The target is the cell envelope biogenesis protein TolA from Bordetella genomosp. 11.

Target sequence: MSIIKLSLSAIALSIPAVTFTAHAQTQAPMTNKEIDAQYRADQKKCDGMKGNEKDVCQKEAKATRDSAKADAKQAKEQAEARHDATKEKRESAYDVAKAKCDTLSGNAKDACMADAKTRYGK

Starting minibinder sequence: DDYLEIILFRIYFLFEKTAKQINDDEDKDELDDFMVELDQIMQKGDPKKLKKFIKKFLKFILR

Predicted complex (target, then binder):
Amino acid sequence: MSIIKLSLSAIALSIPAVTFTAHAQTQAPMTNKEIDAQYRADQKKCDGMKGNEKDVCQKEAKATRDSAKADAKQAKEQAEARHDATKEKRESAYDVAKAKCDTLSGNAKDACMADAKTRYGK
Amino acid sequence: DDYLEIILFRIYFLFEKTAKQINDDEDKDELDDFMVELDQIMQKGDPKKLKKFIKKFLKFILR
């Protein structure tokens, strides 16, 4: 089994497969673009109101936006954390592949190293 | 499968370079939205959505 398939299987099986069987539903958060568009629409609904009713309407729109922005920030931070973990796994896998190439010599070692560098982006 | 992994590592590299070059808050927000979208696609393992994502992302960074 190739290192790529093992890495994808481990990530896919340990995160989405285990998560899928243990998690029934995962809701993607609104994008920043969608949040901003919704906020503008919510504020527009307030334009027809007066006094305290308008103030409440505007504060509710802001609270909805702020809550959605917090969720989007959390999703971004989770995505970055997974990216960082994948990068660390990539570096470790490259170190192993390089060590395996060191058991070879001559043209066989050179081909092995070129393949490892291409595979792991070095 | 090997080709896909190489493409993904290159995509993450482009995210890092683009983040360093962006000074505009709207562009930073849009980049964050792309990062979350890629993460969702990878969790679901949808190759068709990944291909569409790559086209969209390249257009964004090259504009």
């Amino acid at each position: 089994m190739s290192i790529i398939k093992l890495s994808l299987s481990a990530i896919a099986l340990s995160i989405p497969a285990v998560t899928f069987t243990a998690h029934a539903q995962t809701q993607a958060p609104m994008t920043n673009k969608e949040i901003d568009a919704q906020y503008r629409a919510d504020q527009k609904k307030c334009d027809g109101m007066k006094g305290n009713e308008k103030d409440v309407c505007q504060k509710e729109a802001k609270a909805t936006r702020d809550s959605a922005k917090a969720d989007a920030k959390q999703a971004k931070e989770q995505a970055e954390a997974r990216h960082d973990a994948t990068k660390e796994k990539r570096e470790s896998a490259y170190d192993v592949a390089k060590a395996k190439c060191d058991t070879l010599s001559g043209n066989a070692k050179d081909a092995c190293m070129a393949d490892a560098k291409t595979r792991y982006g070095k | 499968d090997d080709y896909l992994e190489i493409i993904l590592f290159r995509i993450y590299f482009l995210f890092e370079k683009t983040a360093k070059q962006i000074n505009d808050d709207e562009d930073k927000d849009e980049l964050d939205d792309f990062m979350v979208e890629l993460d969702q696609i990878m969790q679901k393992g949808d190759p068709k959505k990944l291909k569409k994502f790559i086209k969209k992302f390249l257009k964004f960074i090259l504009r």

All structures and binding outcomes here are computer predictions, and none has been measured.

## Candidate 1: position 9

The first replacement is phenylalanine 9 to aspartate, in the binder's first helix, where the ring lies against the target's Thr86, Arg90 and Tyr120. For this variant, the predicted interface is far better. Asp9 forms a salt bridge with Arg90, and the binder resettles, giving up the contacts its Glu16 made with the target's His83 and Lys87. The likely explanation is that this basic patch is better served by a small counter-charge than by a bulky ring. This becomes the working design.

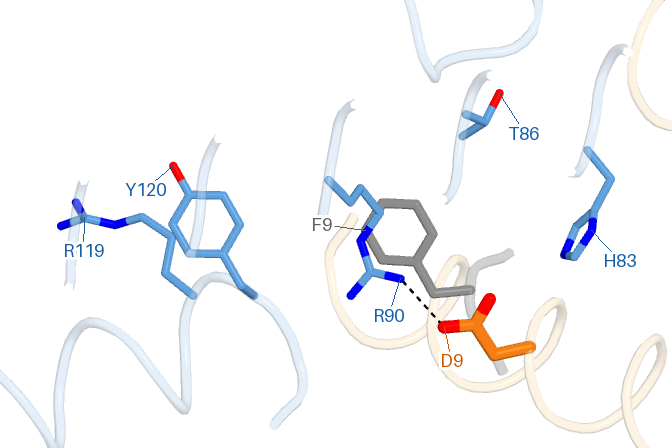
Phenylalanine 9 to aspartate, with the old side chain in gray, the new one in orange, and the target's His83, Thr86, Arg90, Arg119 and Tyr120 in blue. Dashes in these pictures mark polar contacts in a single prediction; only those that persist from model to model count as bonds in the text.

## Candidate 2: position 6

One turn back along the helix comes isoleucine 6 to lysine. The isoleucine rests against Gly121, near the target's C-terminus. The variant is predicted to bind about as well as the working design. Lys6 keeps that contact, presumably through its aliphatic stem, and the binder's Glu5 pairs with the target's Arg90 to no net benefit. Ile6 stays.

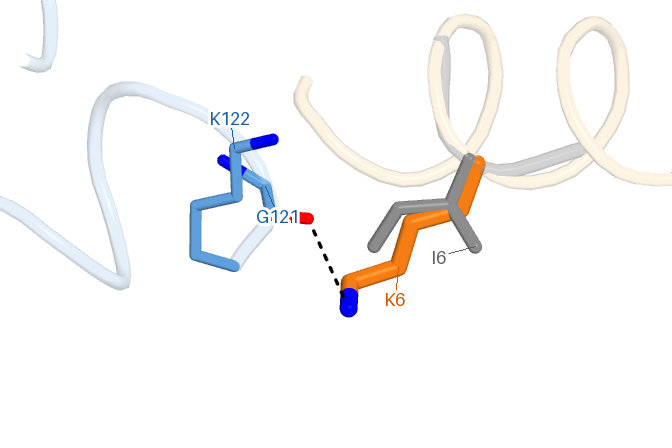
Isoleucine 6 to lysine beside the target's Gly121 and Lys122, with the old binder superposed on the new pose.

## Candidate 3: positions 33 and 40

Two replacements fall in the second helix: aspartate 33 to histidine and glutamine 40 to tryptophan. Asp33 sits against the target's Thr31 and Asn32, hydrogen bonding to Asn32 and to the backbone of both Asn32 and Lys33. Gln40 only grazes the target's Ala28 and Pro29.

If tested, this pair should come out far behind the working design. The binder can no longer be placed reliably, so there are no new contacts to interpret, and the pair is dropped. Asp33 appears to cap the start of a target helix, where exposed backbone amides favor a carboxylate. Losing that is a plausible cause, though the bulky tryptophan could also contribute.

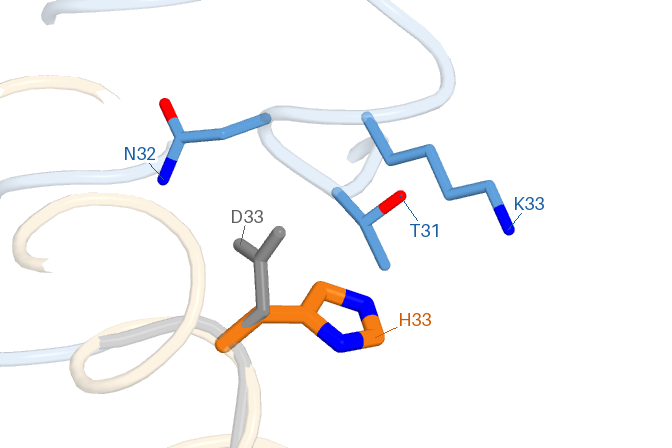
Aspartate 33 to histidine near the target's Thr31, Asn32 and Lys33, with the variant superposed on the earlier design's pose.

## Candidate 4: positions 12 and 46

This candidate combines tyrosine 12 to asparagine with aspartate 46 to tryptophan. Tyr12, in the first helix, leans on the target's His83, while Asp46 sits in a loop with no lasting hold on the target. The prediction here is weaker binding. Asn12 still meets His83 and adds a hydrogen bond to it, and Trp46 just brushes the target's Phe20. The binder's Ile6 and Met35 come away from the target's Gly121 and Lys76, respectively. This pair alone cannot tell us which replacement is responsible, and neither is kept.

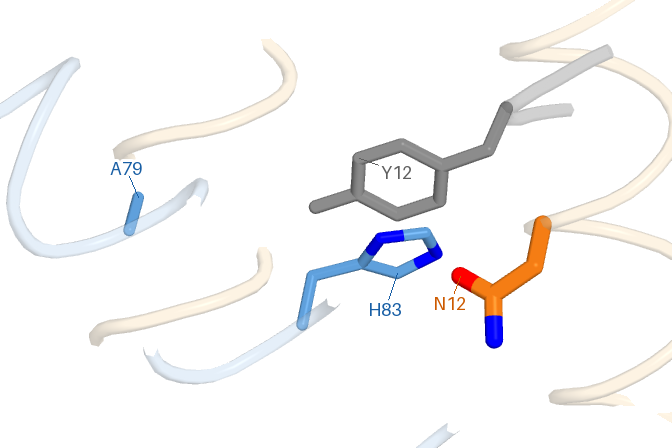
Tyrosine 12 to asparagine, shown with the target's Ala79 and His83.

## Candidate 5: position 12

Now tyrosine 12 to asparagine is made by itself, removing the ring that lies on the target's His83. The calculation places it below the working design. The same hydrogen bond appears and the same Ile6 and Met35 contacts go, while new salt bridges from the binder's Glu5 and Glu16 fail to compensate. So the asparagine is enough to cause a loss, probably because a small amide cannot supply the ring's broad packing surface. Tyr12 is retained.

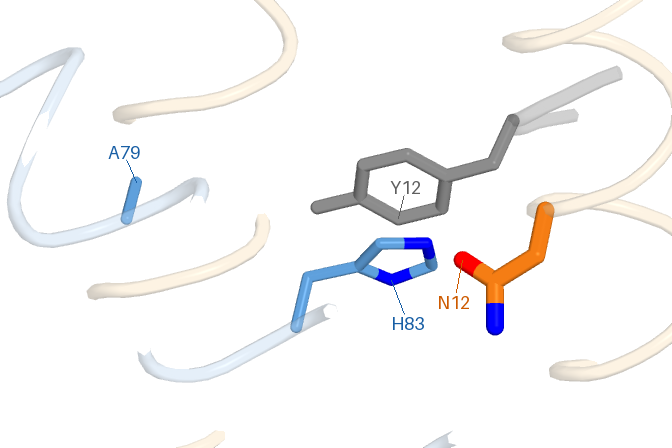
Tyrosine 12 to asparagine as a single replacement, beside the target's Ala79 and His83.

## Candidate 6: position 10

Next is arginine 10 to lysine, at a first-helix position that does not consistently reach the target. The modelled interface is essentially as good as before. Lys10 is equally uninvolved, and exchanging one positive charge for another away from the interface would be expected to matter little. The working design keeps Arg10.

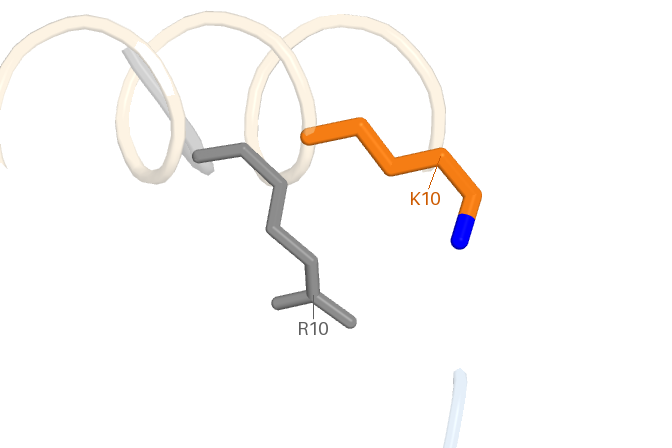
Arginine 10 to lysine, with no target residue near enough to draw.

## Candidate 7: position 39

The replacement is aspartate 39 to alanine, in the second helix. Asp39 touches the target's Ala79 and forms a salt bridge with Arg82. This variant is predicted to bind far more weakly. Ala39 lies against the target's Ala75 instead, the bridge is gone, and the binder moves so that its Asp29 leaves the target's Asn32. Contacts gained elsewhere do not make up the difference. I infer that the aspartate's particular fit beside Arg82 helps set the position of this helix. Asp39 remains.

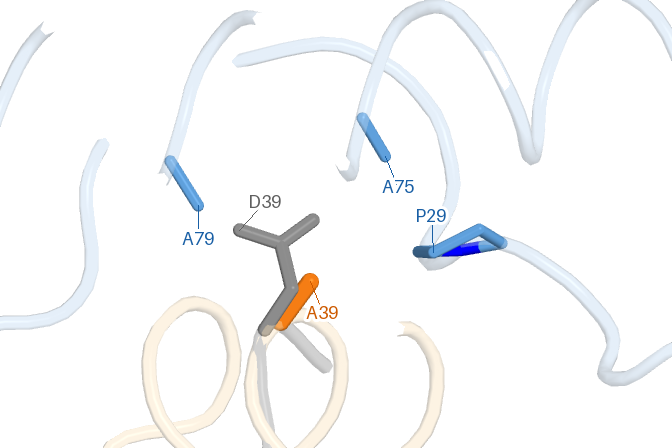
Aspartate 39 to alanine with the target's Pro29, Ala75 and Ala79, the old binder overlaid on the new pose.

## Candidate 8: position 46

Aspartate 46 to asparagine removes a charge from the binder loop that stands clear of the target. In a test, it should come out level with the working design. Asn46 finds no partner either, which suggests that this charge contributes little to the interface. The replacement is not carried forward.

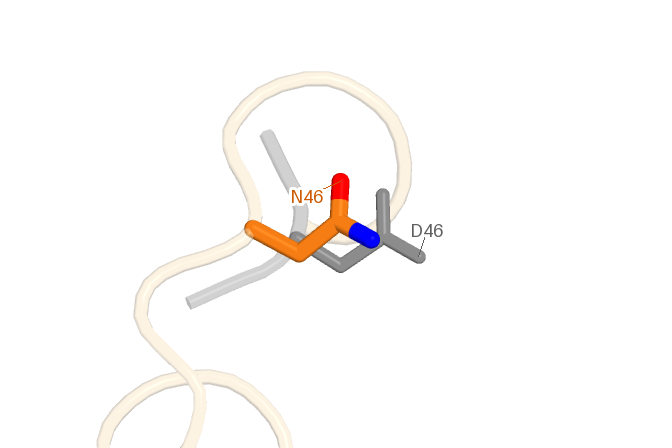
Aspartate 46 to asparagine, with no target residue within drawing range.

## Candidate 9: position 44

Lysine 44 to alanine shortens a side chain at the end of the second helix that has no regular target partner. The computed verdict is no real difference. Ala44 makes glancing contact with the target's His23, and the binder's Glu5 and Asp32 gain salt bridges to the target's Arg90 and Lys76, respectively. Evidently extra ion pairs in a model need not mean a better interface. Lys44 stays.

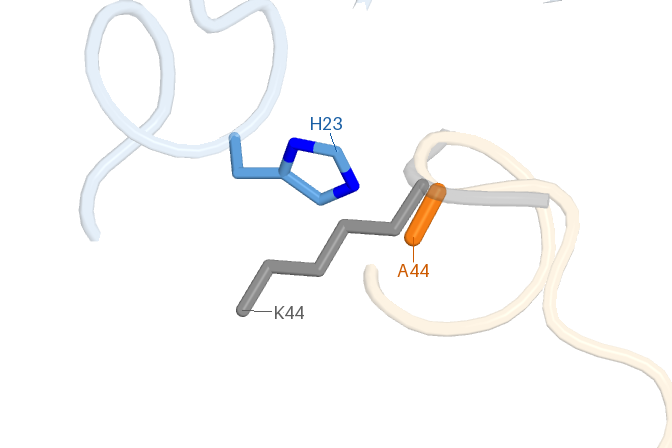
Lysine 44 to alanine near the target's His23, with the old binder overlaid on the new pose.

## Candidate 10: positions 33 and 40

Here we have aspartate 33 to isoleucine together with glutamine 40 to histidine. As before, Asp33 hydrogen bonds to the target at Asn32 and Lys33, and Gln40 skims Ala28 and Pro29. The prediction puts the pair far below the working design, again with no trustworthy placement of the binder. An isoleucine side chain cannot accept hydrogen bonds, which fits the capping idea, but position 40 has changed both times and cannot be cleared. Both replacements are discarded.

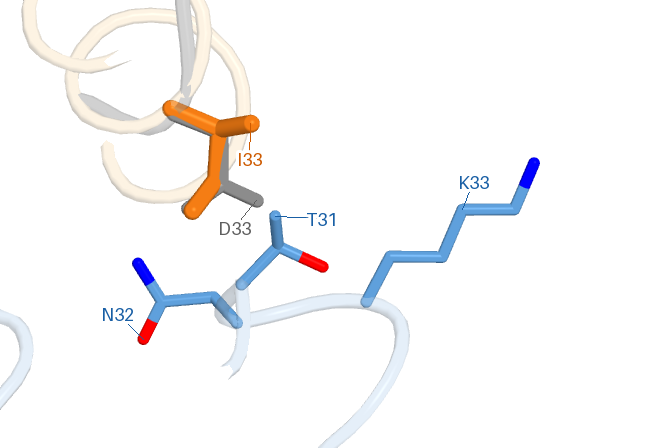
Aspartate 33 to isoleucine by the target's Thr31, Asn32 and Lys33, with the variant overlaid on the earlier design's pose.

## Candidate 11: position 39

Aspartate 39 to glutamate keeps the charge and adds a methylene to the side chain that meets the target's Ala79 and Arg82. For this variant, the predicted interface is far worse. Yet Glu39 keeps the salt bridge and lies against both residues, and the rearranged binder even picks up contacts with the target's Ile3 and Leu13. The contacts do not explain the loss. Taken with the alanine result, it suggests that charge is not sufficient and that aspartate's shorter reach matters. Asp39 is kept.

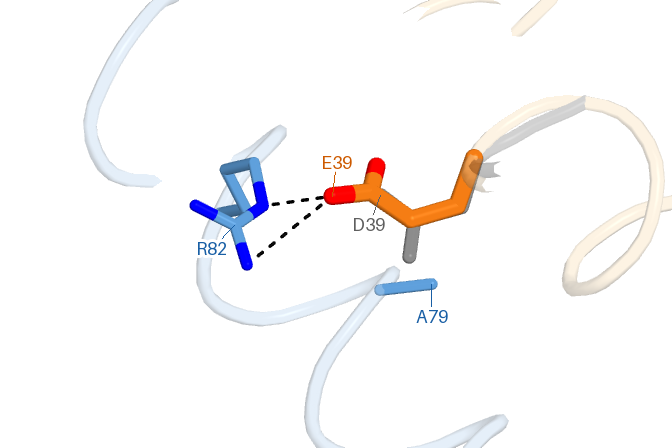
Aspartate 39 to glutamate beside the target's Ala79 and Arg82, with the old binder superposed on the new pose.

## Candidate 12: position 35

The replacement is methionine 35 to isoleucine, in the second helix, where the methionine stretches across the target's Lys76, Ala79 and Glu80. The variant is predicted to bind better. Ile35 keeps only the Lys76 contact, but its neighbors gain: the binder's Asp9 hydrogen bonds to the target's His83, Tyr12 hydrogen bonds to the backbone of Ala79, and Asp32 pairs with Lys76. The shorter side chain probably leaves room for both binder helices to seat more snugly. Ile35 joins Asp9 in the working design.

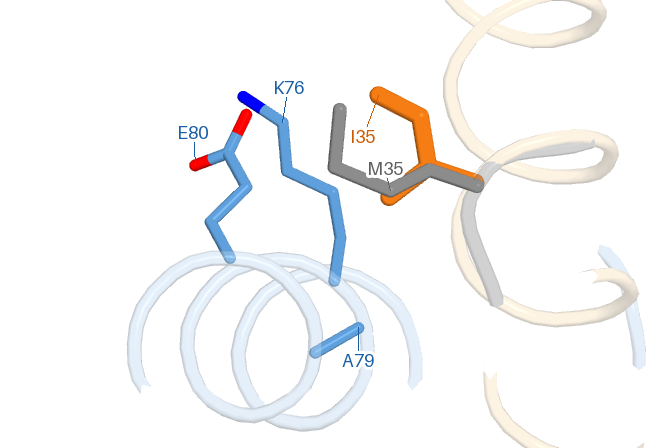
Methionine 35 to isoleucine, shown with the target's Lys76, Ala79 and Glu80.

## Candidate 13: positions 2 and 12

This candidate pairs aspartate 2 to isoleucine with tyrosine 12 to lysine, both in the first helix. Asp2 only just reaches the target's Arg90 and Arg119. Tyr12 now lies against the target's Glu80 and His83 and hydrogen bonds to the Ala79 backbone.

If tested, the pair should fall far behind the working design. Ile2 contacts the target's Tyr120, and Lys12 stays on His83 and forms a salt bridge with Asp84, but the Glu80 contact and the backbone hydrogen bond are lost. Given the asparagine result, removal of the tyrosine is the likelier cause, although it is not isolated here. The working design is unchanged.

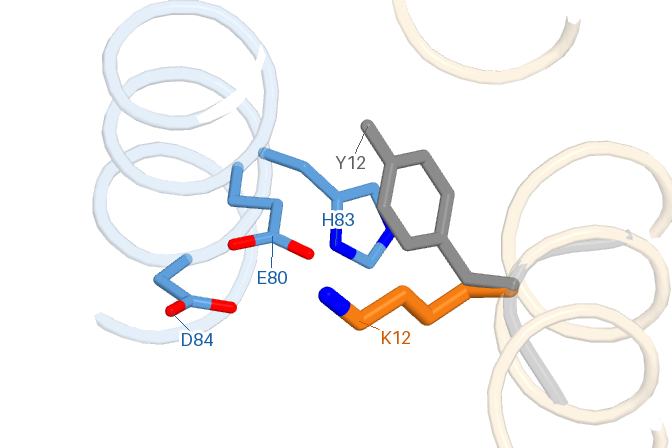
Tyrosine 12 to lysine with the target's Glu80, His83 and Asp84, the old binder superposed on the new pose.

## Candidate 14: position 6

Isoleucine 6 to lysine returns, now in a working design where Ile6 has no persistent contact with the target. The predicted result is little or no change. Lys6 reaches the target's Gly121, while the binder's Asp9 loses its hydrogen bond to His83. Similar results in two backgrounds suggest that this peripheral position accepts either side chain. Ile6 is left in place.

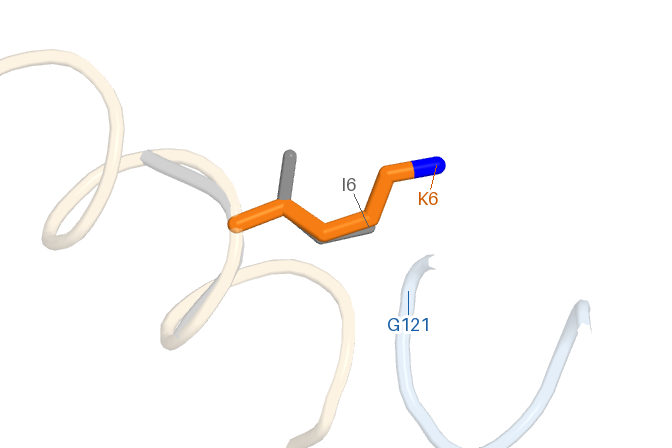
Isoleucine 6 to lysine near the target's Gly121, with the old binder overlaid on the new pose.

## Candidate 15: positions 2 and 8

Aspartate 2 to isoleucine is now combined with leucine 8 to alanine. Both first-helix residues are marginal, with Asp2 at the fringe of the target's Arg90 and Arg119, and Leu8 grazing His83. The calculation ranks this pair above the working design.

Ile2 nestles against the target's Arg90, Arg119 and Tyr120, Ala8 remains only lightly in touch with His83, and the binder's Glu5 shifts its packing from Arg90 to Thr86. Arginine stems and a tyrosine ring offer nonpolar surface that could suit isoleucine, but trimming Leu8 may also help, and the credit cannot be divided. Both enter the working design.

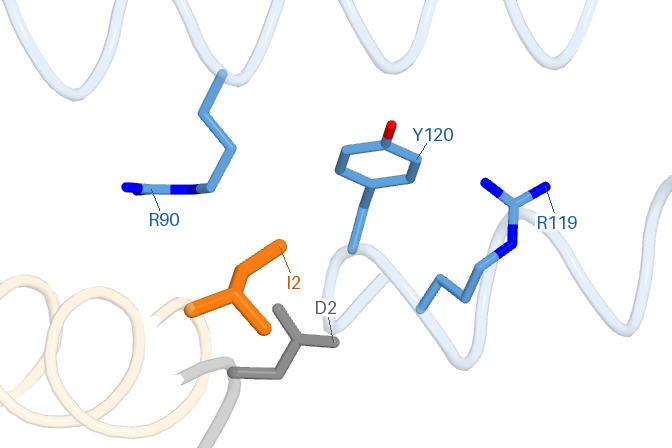
Aspartate 2 to isoleucine, shown with the target's Arg90, Arg119 and Tyr120.

## Candidate 16: positions 3 and 62

The replacements are tyrosine 3 to proline, at the start of the first helix, and leucine 62 to asparagine, in the third. Neither original residue reliably engages the target. The modelled interface is about as good as the working design's. Pro3 brushes the target's Arg119, and Asn62 stays out of contact. The binder's Ile6 moves onto the target's Arg90 and Tyr120 as Ile2 lets go of Tyr120, which may be an even trade. Neither replacement is adopted.

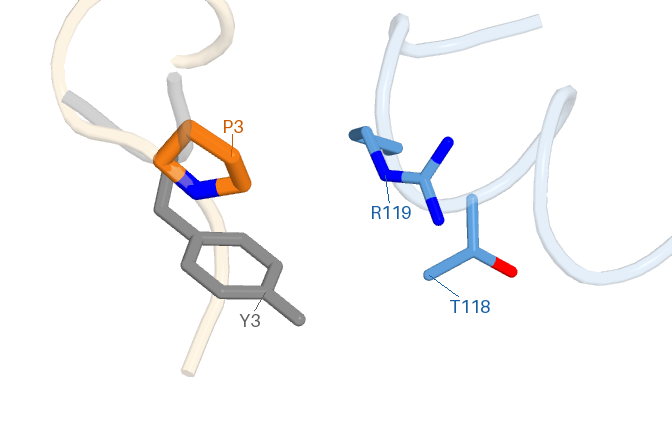
Tyrosine 3 to proline near the target's Thr118 and Arg119.

## Candidate 17: positions 8 and 33

This candidate makes alanine 8 to tyrosine and aspartate 33 to tyrosine. Ala8 lies just within reach of the target's His83, and Asp33 holds its hydrogen bonds to the target's Asn32 and Lys33. The variant is predicted to bind far less well.

Tyr8 rests on His83, while Tyr33 keeps only the contact with the target's Thr31. The capping hydrogen bonds disappear, as does the bond from the binder's Tyr12 to the target's Ala79, and a new salt bridge from the binder's Glu26 to the target's Lys33 does not rescue it. Position 40 is untouched this time, which strengthens the case for Asp33, though added bulk at position 8 could share the blame. The pair is not kept.

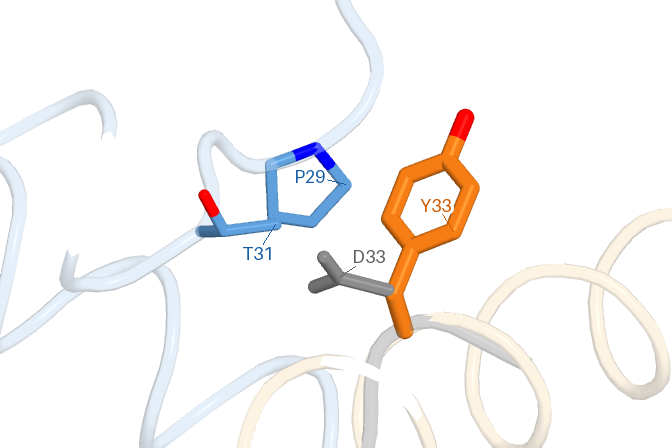
Aspartate 33 to tyrosine with the target's Pro29 and Thr31, the old binder superposed on the new pose.

## What the predictions favor

The best design overall is candidate 15, which carries phenylalanine 9 to aspartate, methionine 35 to isoleucine, aspartate 2 to isoleucine and leucine 8 to alanine. Its interface is modelled with confidence, and it is predicted to bind far better than the starting design.

Final sequence: DIYLEIIADRIYFLFEKTAKQINDDEDKDELDDFIVELDQIMQKGDPKKLKKFIKKFLKFILR

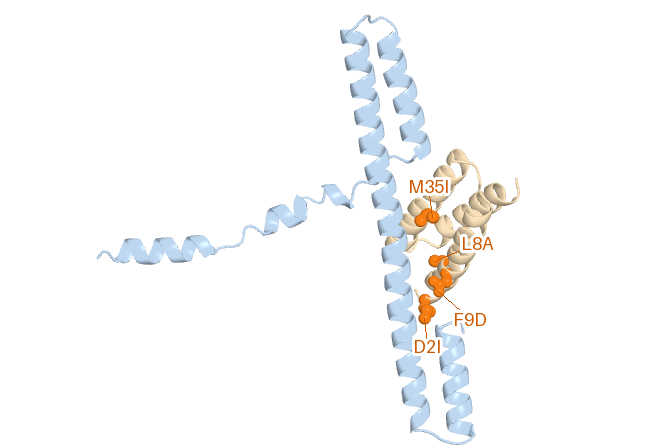
The whole final complex, with the target in pale blue, the binder in pale orange, and side chains that differ from the start as orange spheres.

The predictions favor a binder whose first two helices present short, precisely placed acids to the target. These are Asp9 for the target's Arg90 and His83, Asp39 for Arg82, and Asp33 for the helix start at Asn32 and Lys33. The case for Asp33 rests on paired replacements, but every variant lacking it suffers a large predicted loss.

Alongside those acids, the predictions favor tyrosine at binder position 12, against the target's Glu80 and His83, and a compact hydrophobic side chain at 35, against Lys76. Isoleucine at 2, lying on the target's Arg90, Arg119 and Tyr120, and alanine at 8 are supported as a pair. Binder positions 3, 6, 10, 44, 46 and 62 offer little to gain from the replacements tried.

The things to avoid are phenylalanine at 9, giving up the ring at 12, replacing Asp33, and either shortening or lengthening Asp39. A new hydrogen bond or salt bridge is not enough on its own, and the predictions give no reason to trade one of these well-fitted side chains for it.